# Redesigning an antibody Fv against a CBS domain-containing protein

The target is a CBS domain-containing protein from Pseudomonadota.

Target sequence: MNSHDKIRVRDVMANTFVVVDGLTTVHQGIRLAREHQVKALVVNKRHEDDEFGIVLMNDIAKKVLAKNRSPNRTNIYEIMTKPALCVSPDMNVKYCARLFERFGISRAPVIENGEVIGMVSYNNIVINAMARDDE

Starting Fv, numbered sequentially along each chain: VH: QVQLVQSGAEVKKPGASVKVSCKASGYDFTDNPLNWMRQAPGQGLEWMGWINPSTGSTTYADKFQGRVTFTLDTSISTAYMELSRLRSDDTAVYYCAREQNLYNEEDGEKWGQGTLVTVSS VL: DVVMTQSPLSLPVTLGQPASISCRSSQSLQLGNGNSLLHWYLQKPGQSPQLLIYLGSARAWGVPDRFSGSGSGTDFTLKISRVEAEDVGVYYCMQVTVDPDTFGQGTKLEIK

In silico complex, binder last:
């Protein structure tokens, strides 16, 4: 066993994240992503039985700009992926990385008690977990 | 369009090995992991493991550990499954399947047509 | 290994009527407060399996909305609101939470 076996998603996740409503325009979503320097937007549940969604910046390029749609006239829910894969803050980072590898994704919202508390990415895992191992 | 085309049926004797190919087209071969499954005649599905073409990383089900090897030739967009020390209960249709990308709804899961491997003495 | 148990194993249905298939796992498939890593497949006669539902409830690309998945933890259900002739085949649930991935034994749906 090595020190990576003890590291949890909460230990490496980004505390800066953006949650938007599905009726947020793509234009406003882009503004929020730039302002907070995030690469993805979490789309909030509409009600307790609903799922979280996610919009990657690449989705905006592919589904709005490449389709010649207006960011001001397109809502986030129209281009989001739903459901987003959501992970626990208590998840082992090695397991999280294997899920990402298996399902071709690079980031996920971190959920605790039904609320988004962070965002975890491969970059977070490499920089914050793997670099610590050198200490 | 995404296609996975597998090699043809094979007949083998117990103790031999078999190598099934799975040629991908219609997408960037390194974008999605590939799963391998099998289905004995008249039976249900059994997962054998998966391989990530971008990294070469593999996972094998414990049942097949030590007998199965997944390999790749990325220059021809082809994956291989080799199963050694064949037994009669390895008779099955073998499938490759491209794992979906969870953040791309149009990037769905796709299965090959299957390869019948018959092991008989 | 996680054991996946389907019920019923044989499901004769009148054309146009609803159908429901249950899948129970020997341990929780919940990712903490996240999703359940459970998929549903249909294998039509003479064909390869096709994905219908992933992550417990999400419909795969091109799957009609008469198919729905629900459930959490250890108990999952696939529903077909109105069975059509093309829905005939064997339905499998599969868990991908714990290595190795495991399938249920299958439910054969047929028109009576």
């Amino acid at each position: 066993m090595n020190s990576h076996d003890k590291i949890r998603v909460r230990d490496v996740m980004a505390n800066t994240f953006v949650v938007v409503d599905g009726l947020t325009t793509v234009h406003q979503g882009i503004r929020l992503a730039r302002e907070h320097q995030v690469k993805a937007l979490v789309v909030n549940k509409r009600h307790e039985d609903d799922e979280f969604g996610i919009v990657l910046m690449n989705d905006i390029a592919k589904k709005v700009l490449a389709k010649n749609r207006s960011p001001n006239r397109t809502n986030i829910y129209e281009i989001m992926t739903k459901p987003a894969l959501c992970v626990s803050p208590d998840m082992n980072v090695k397991y999280c990385a294997r899920l990402f590898e298996r399902f071709g994704i690079s980031r996920a919202p971190v959920i605790e008690n039904g609320e988004v508390i962070g965002m975890v990415s491969y970059n977070n895992i490499v920089i914050n977990a793997m670099a610590r191992d050198d200490e | 369009q995404v296609q996975l085309v597998q090699s043809g049926a094979e007949v083998k004797k117990p103790g031999a090995s078999v190598k099934v190919s799975c040629k991908a087209s219609g997408y960037d071969f390194t974008d999605n992991p590939l799963n391998w499954m099998r289905q004995a005649p008249g039976q249900g599905l059994e997962w054998m493991g998966w391989i990530n073409p971008s990294t070469g990383s593999t996972t094998y089900a414990d049942k097949f550990q030590g007998r199965v090897t997944f390999t790749l030739d990325t220059s021809i967009s082809t994956a291989y499954m080799e199963l050694s020390r064949l037994r009669s209960d390895d008779t099955a249709v073998y499938y490759c399947a491209r794992e979906q990308n969870l953040y791309n709804e149009e990037d769905g899961e796709k299965w090959g047509q299957g390869t019948l491997v018959t092991v008989s003495s | 290994d996680v054991v996946m148990t389907q019920s019923p194993l044989s499901l004769p249905v009148t054309l146009g009527q609803p159908a429901s298939i249950s899948c129970r796992s020997s341990q929780s498939l919940q990712l903490g407060n996240g999703n359940s890593l459970l998929h549903w497949y249909l294998q039509k006669p003479g064909q390869s399996p096709q994905l219908l539902i992933y992550l417990g409830s999400a419909r795969a690309w091109g799957v009609p909305d008469r198919f729905s998945g629900s459930g959490s933890g250890t108990d999952f259900t696939l529903k077909i609101s109105r069975v059509e002739a093309e829905d005939v085949g064997v339905y499998y649930c599969m868990q991908v939470t714990v290595d190795p991935d495991t399938f249920g034994q299958g439910t054969k749906l047929e028109i009576k």

All structures here, and the effect of every replacement, are computed predictions rather than measurements.

## Round 1: heavy S57N and light L37F

Heavy S57 only grazes target E101, while light L37 rests against target L99 and F103. The variant scores below the starting design, which remains the running best.

Heavy N57 gains a hydrogen bond to target E101, but light F37 trades target F103 for L85. The ring may fit poorly, though either replacement could be responsible.

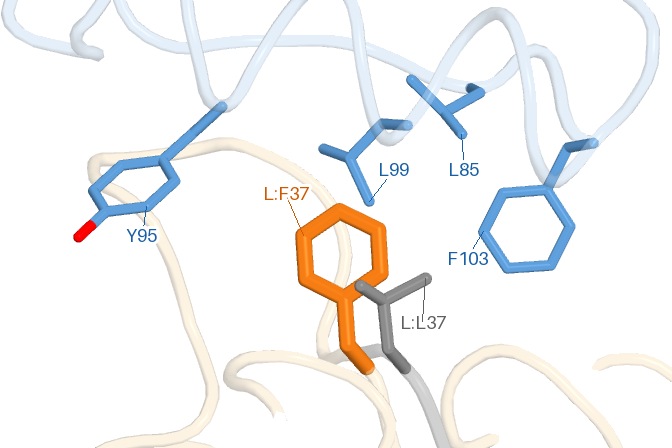
Light L37F near target L85, L99 and F103, with the old side chain gray, the new one orange and target residues blue. Here and below, any dashes link polar atoms that lie close in one sampled model; the text counts only contacts that most of the models share.

## Round 2: heavy S57R/L102W

Heavy S57 skims target E101. Heavy L102 lies against target L85 and F103 and shares a backbone hydrogen bond with the latter. Predicted binding is weaker, so both replacements are dropped.

Heavy R57 forms a salt bridge with target E101, which loses its bond to heavy T55. Heavy W102 gives up both target L85 and the backbone bond, suggesting that the indole is too bulky.

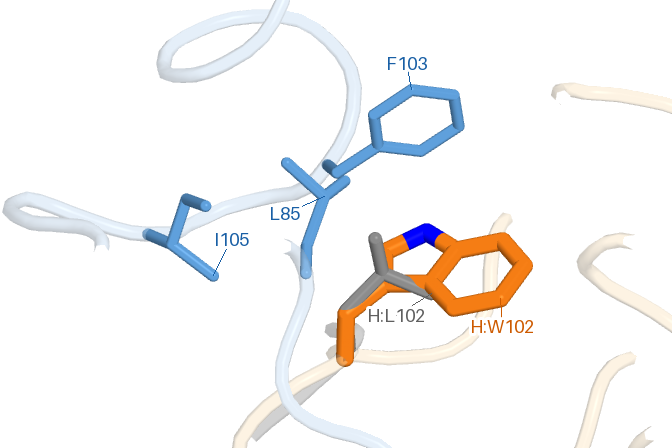
Heavy L102W beside target L85, F103 and I105.

## Round 3: heavy L102I

This replacement moves the branch point of the leucine that contacts target L85 and F103. It comes out behind the running best in the prediction.

Isoleucine keeps those contacts and the backbone bond, and adds target I105. Elsewhere, heavy T55 loses its bond to target E101, but the contacts do not clearly explain the decline.

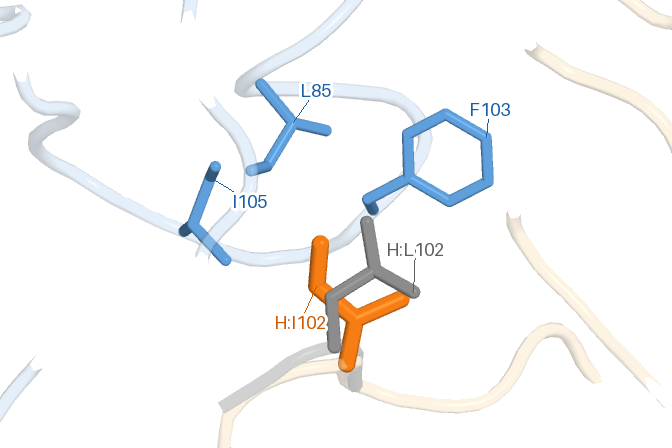
Heavy L102I with target L85, F103 and I105.

## Round 4: heavy P33F

Heavy P33, in CDR-H1, sits against target R102. With phenylalanine there, predicted binding is about the same, and proline stays.

The ring covers target E101 as well as R102, while heavy W50, N52 and T55 each lose a contact with that glutamate. The gain and losses plausibly cancel.

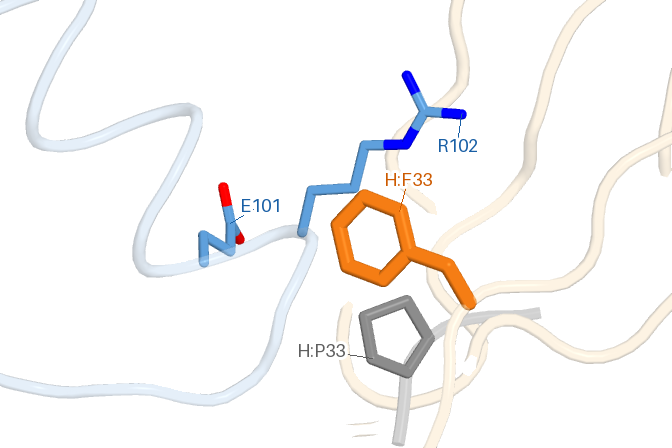
Heavy P33F next to target E101 and R102.

## Round 5: light L55Y

Light L55, in CDR-L2, brushes target P83 and L85. The tyrosine variant scores far below the running best and is discarded.

No reliable binding pose emerges, so there are no new contacts to interpret. One possibility is that the longer, rigid side chain has no room here.

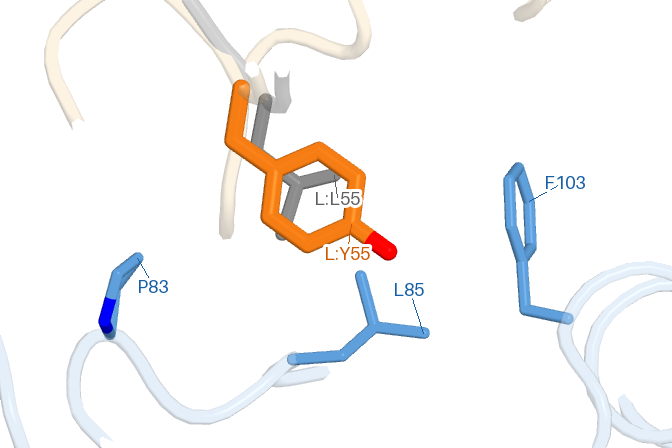
Light L55Y with target P83, L85 and F103.

## Round 6: heavy L102Q and light N35F

Heavy L102 contacts target L85 and F103. Light N35 also touches target L85 and hydrogen-bonds to the backbone of target A84 and C86. The pair is predicted to destabilize the complex severely and is not kept.

The pose is again too uncertain to read. Glutamine puts a polar group at a hydrophobic patch, and a phenylalanine side chain cannot make asparagine's hydrogen bonds, so either could do the damage.

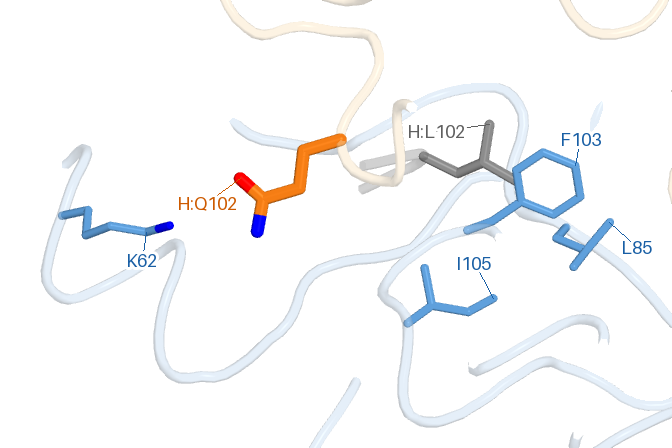
Heavy L102Q laid onto the earlier design's pose, near target L85, F103 and I105.

## Round 7: heavy N35Q and light A58F

Heavy N35 hydrogen-bonds to target R102, and light A58 leans on target P83. In the prediction, this variant falls behind the running best.

Both interactions survive, and light F58 also reaches target E51. The contacts leave this loss unexplained.

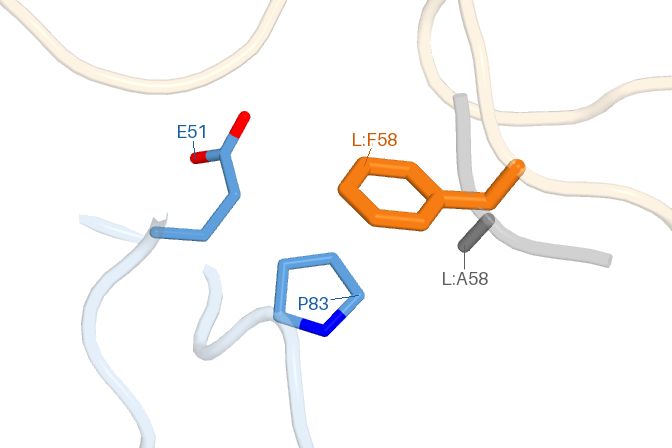
Light A58F beside target E51 and P83.

## Round 8: heavy E105D and light L37V

Heavy E105 has no consistent partner on the target, whereas light L37 meets target L99 and F103. The result is roughly level with the running best, which stands.

Heavy D105 likewise finds no partner. Light V37 keeps only target F103, while light N35 gains packing against target C86 and light V96 against target F103. These neighbours may compensate for the shorter side chain.

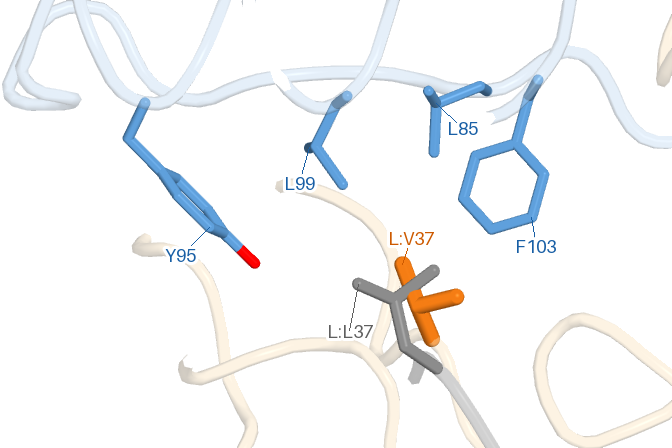
Light L37V among target L85, Y95, L99 and F103.

## Round 9: heavy E99Y and light L31M

Heavy E99 forms a salt bridge with target R102 and touches F103 beside it. Light L31 contacts target M91 and L99. Predicted binding is essentially unchanged, and neither replacement is adopted.

Tyrosine loses the salt bridge, but light D99 forms one with the same arginine, which may cushion the loss. Light M31 adds target L85, while heavy N101 lets go of target G104.

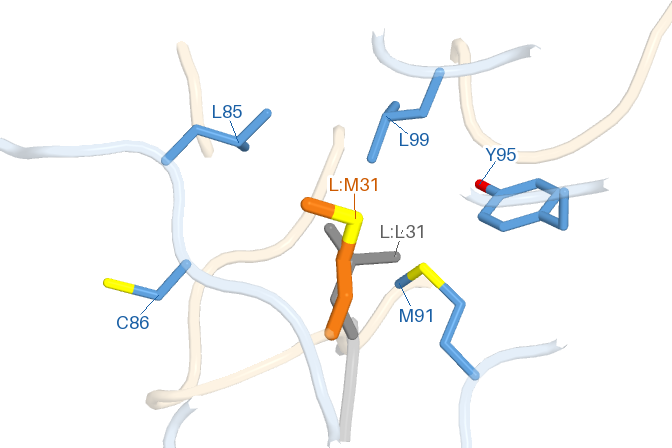
Light L31M near target L85, M91 and L99.

## Round 10: light V96F/D101E

Both CDR-L3 residues engage target R102, the valine by packing and the aspartate by a salt bridge. The variant scores below the running best.

The salt bridge persists and light F96 adds target L99 and F103. However, hydrogen bonds disappear between heavy N35 and target R102, and between light T97 and target Y95. The combined bulk may push these polar partners out of line.

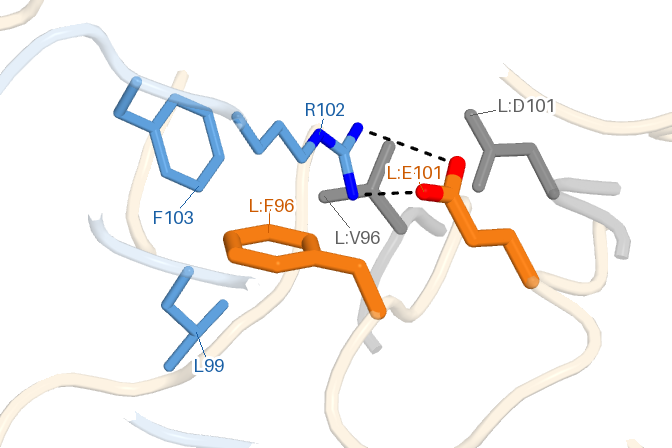
Light V96F/D101E with target L99, R102 and F103.

## Round 11: light G34V

Light G34, in CDR-L1, makes only marginal contact with target C86. Predicted binding is stronger with valine, and this becomes the running best.

Light V34 nestles against target C86, V87 and I111. It probably helps by burying hydrophobic surface that glycine leaves uncovered.

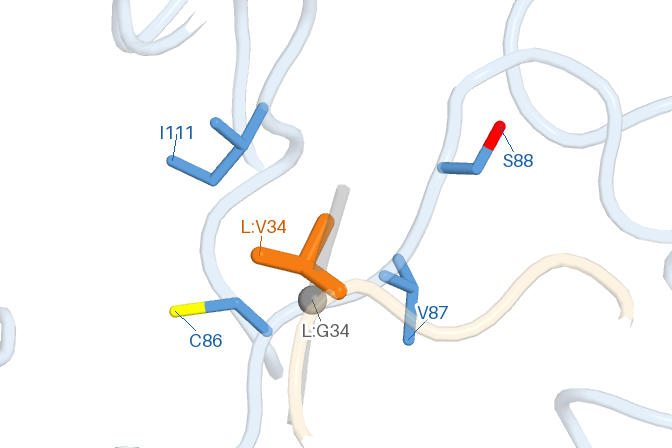
Light G34V beside target C86, V87 and I111.

## Round 12: light N35Q/V96N

Light N35 bonds to the backbone of target A84 and C86 and touches L85 between them. Light V96 rests on target R102. Together the replacements are predicted to stabilize the complex, and both are carried forward.

Light Q35 keeps the backbone bonds and adds a hydrogen bond to target E51. The backbones of light N96 and T97 now bond to target R98. This wider polar network may explain the gain, though neither replacement is tested alone.

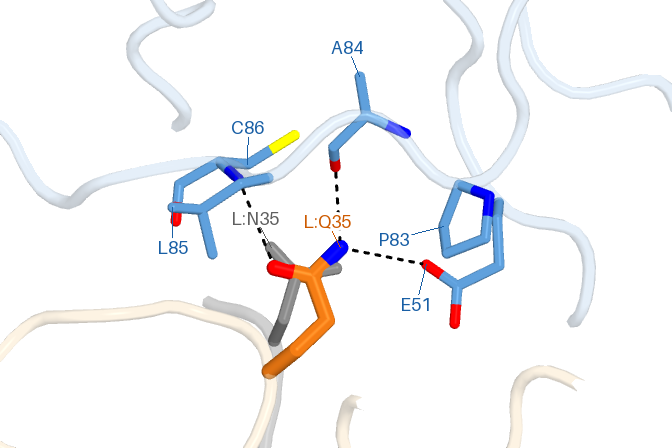
Light N35Q with target E51, A84 and C86.

## Round 13: light N33S/S57K

Light N33 skims target C86, M91, Y95 and L99, and light S57 just reaches target E51. The variant comes out ahead in the prediction and takes over as the running best.

Both new residues remain peripheral, with no salt bridge from the lysine. Light Q35 settles against target L85 and light L55 against target F103, while light V34 loses target V87. A subtle loop adjustment is possible, but direct contacts do not explain the gain.

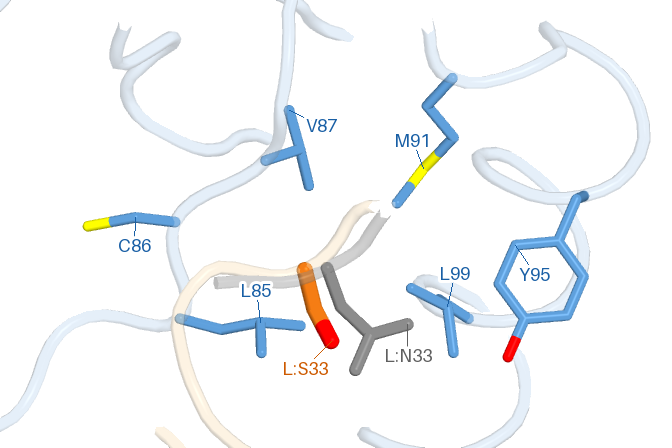
Light N33S near target C86, M91, Y95 and L99.

## Round 14: heavy P33F and light G32S

Heavy P33 now only grazes target E101 and R102, and light G32 shares a backbone hydrogen bond with target S88. The variant scores about even with the running best and is set aside.

Light S32 bonds to the backbone of target C86 and touches target V87 and S88. Heavy F33 takes over target E101 and R102 from heavy W50, so contacts seem to be exchanged with little net benefit.

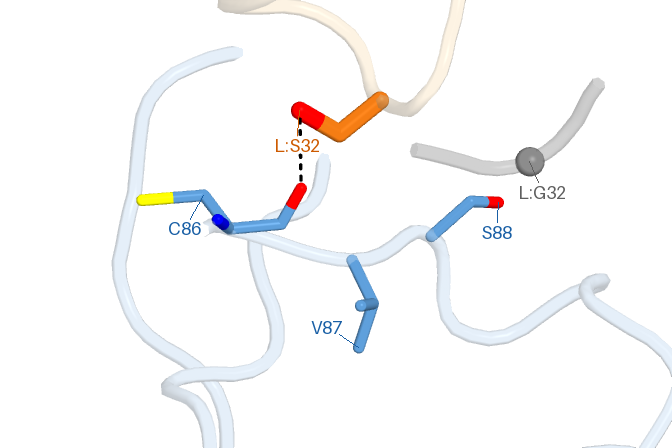
Light G32S near target C86, V87 and S88, with the old binder laid onto the new pose.

## What this target wants from a binder

The best design overall comes from round 13. It carries light N33S/G34V/N35Q/S57K/V96N with an unchanged heavy chain. Its interface is confidently modelled, and predicted binding is far stronger than at the start.

Final sequence: VH: QVQLVQSGAEVKKPGASVKVSCKASGYDFTDNPLNWMRQAPGQGLEWMGWINPSTGSTTYADKFQGRVTFTLDTSISTAYMELSRLRSDDTAVYYCAREQNLYNEEDGEKWGQGTLVTVSS VL: DVVMTQSPLSLPVTLGQPASISCRSSQSLQLGSVQSLLHWYLQKPGQSPQLLIYLGKARAWGVPDRFSGSGSGTDFTLKISRVEAEDVGVYYCMQNTVDPDTFGQGTKLEIK

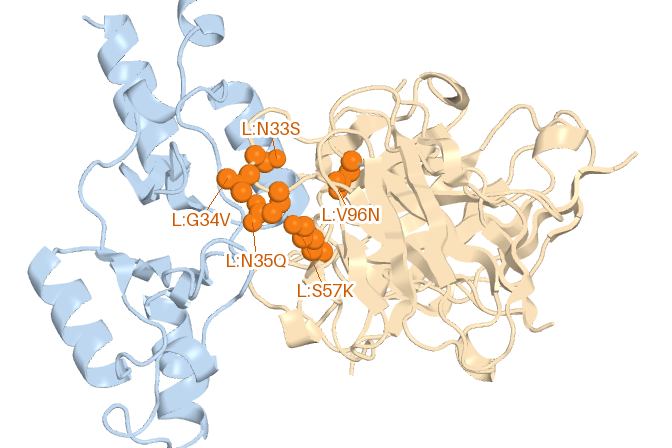
The final complex, with the target pale blue, the binder pale orange and side chains that differ from the start as orange spheres.

The predictions favor hydrophobic cover for target L85 and F103, supplied by heavy L102 and light L55, with light L37 and H39 also against the phenylalanine. Acidic residues (heavy E99, light D99 and D101) surround target R102. Aromatic heavy W50 lies on target E101 and R102, and heavy Y103 spans target I54, L56, T81 and I105.

The clearest predicted gain comes from a compact hydrophobic residue at light 34, facing target C86 and I111. The favored designs also keep an amide at light 35 to bond with the backbone of target A84 and C86.

The predictions argue against replacing heavy L102, even with isoleucine, and against tyrosine at light 55. Phenylalanine at light 35, 37, 58 or 96 is also suspect, although each appears only alongside another replacement. Extra contacts alone do not guarantee stronger predicted binding.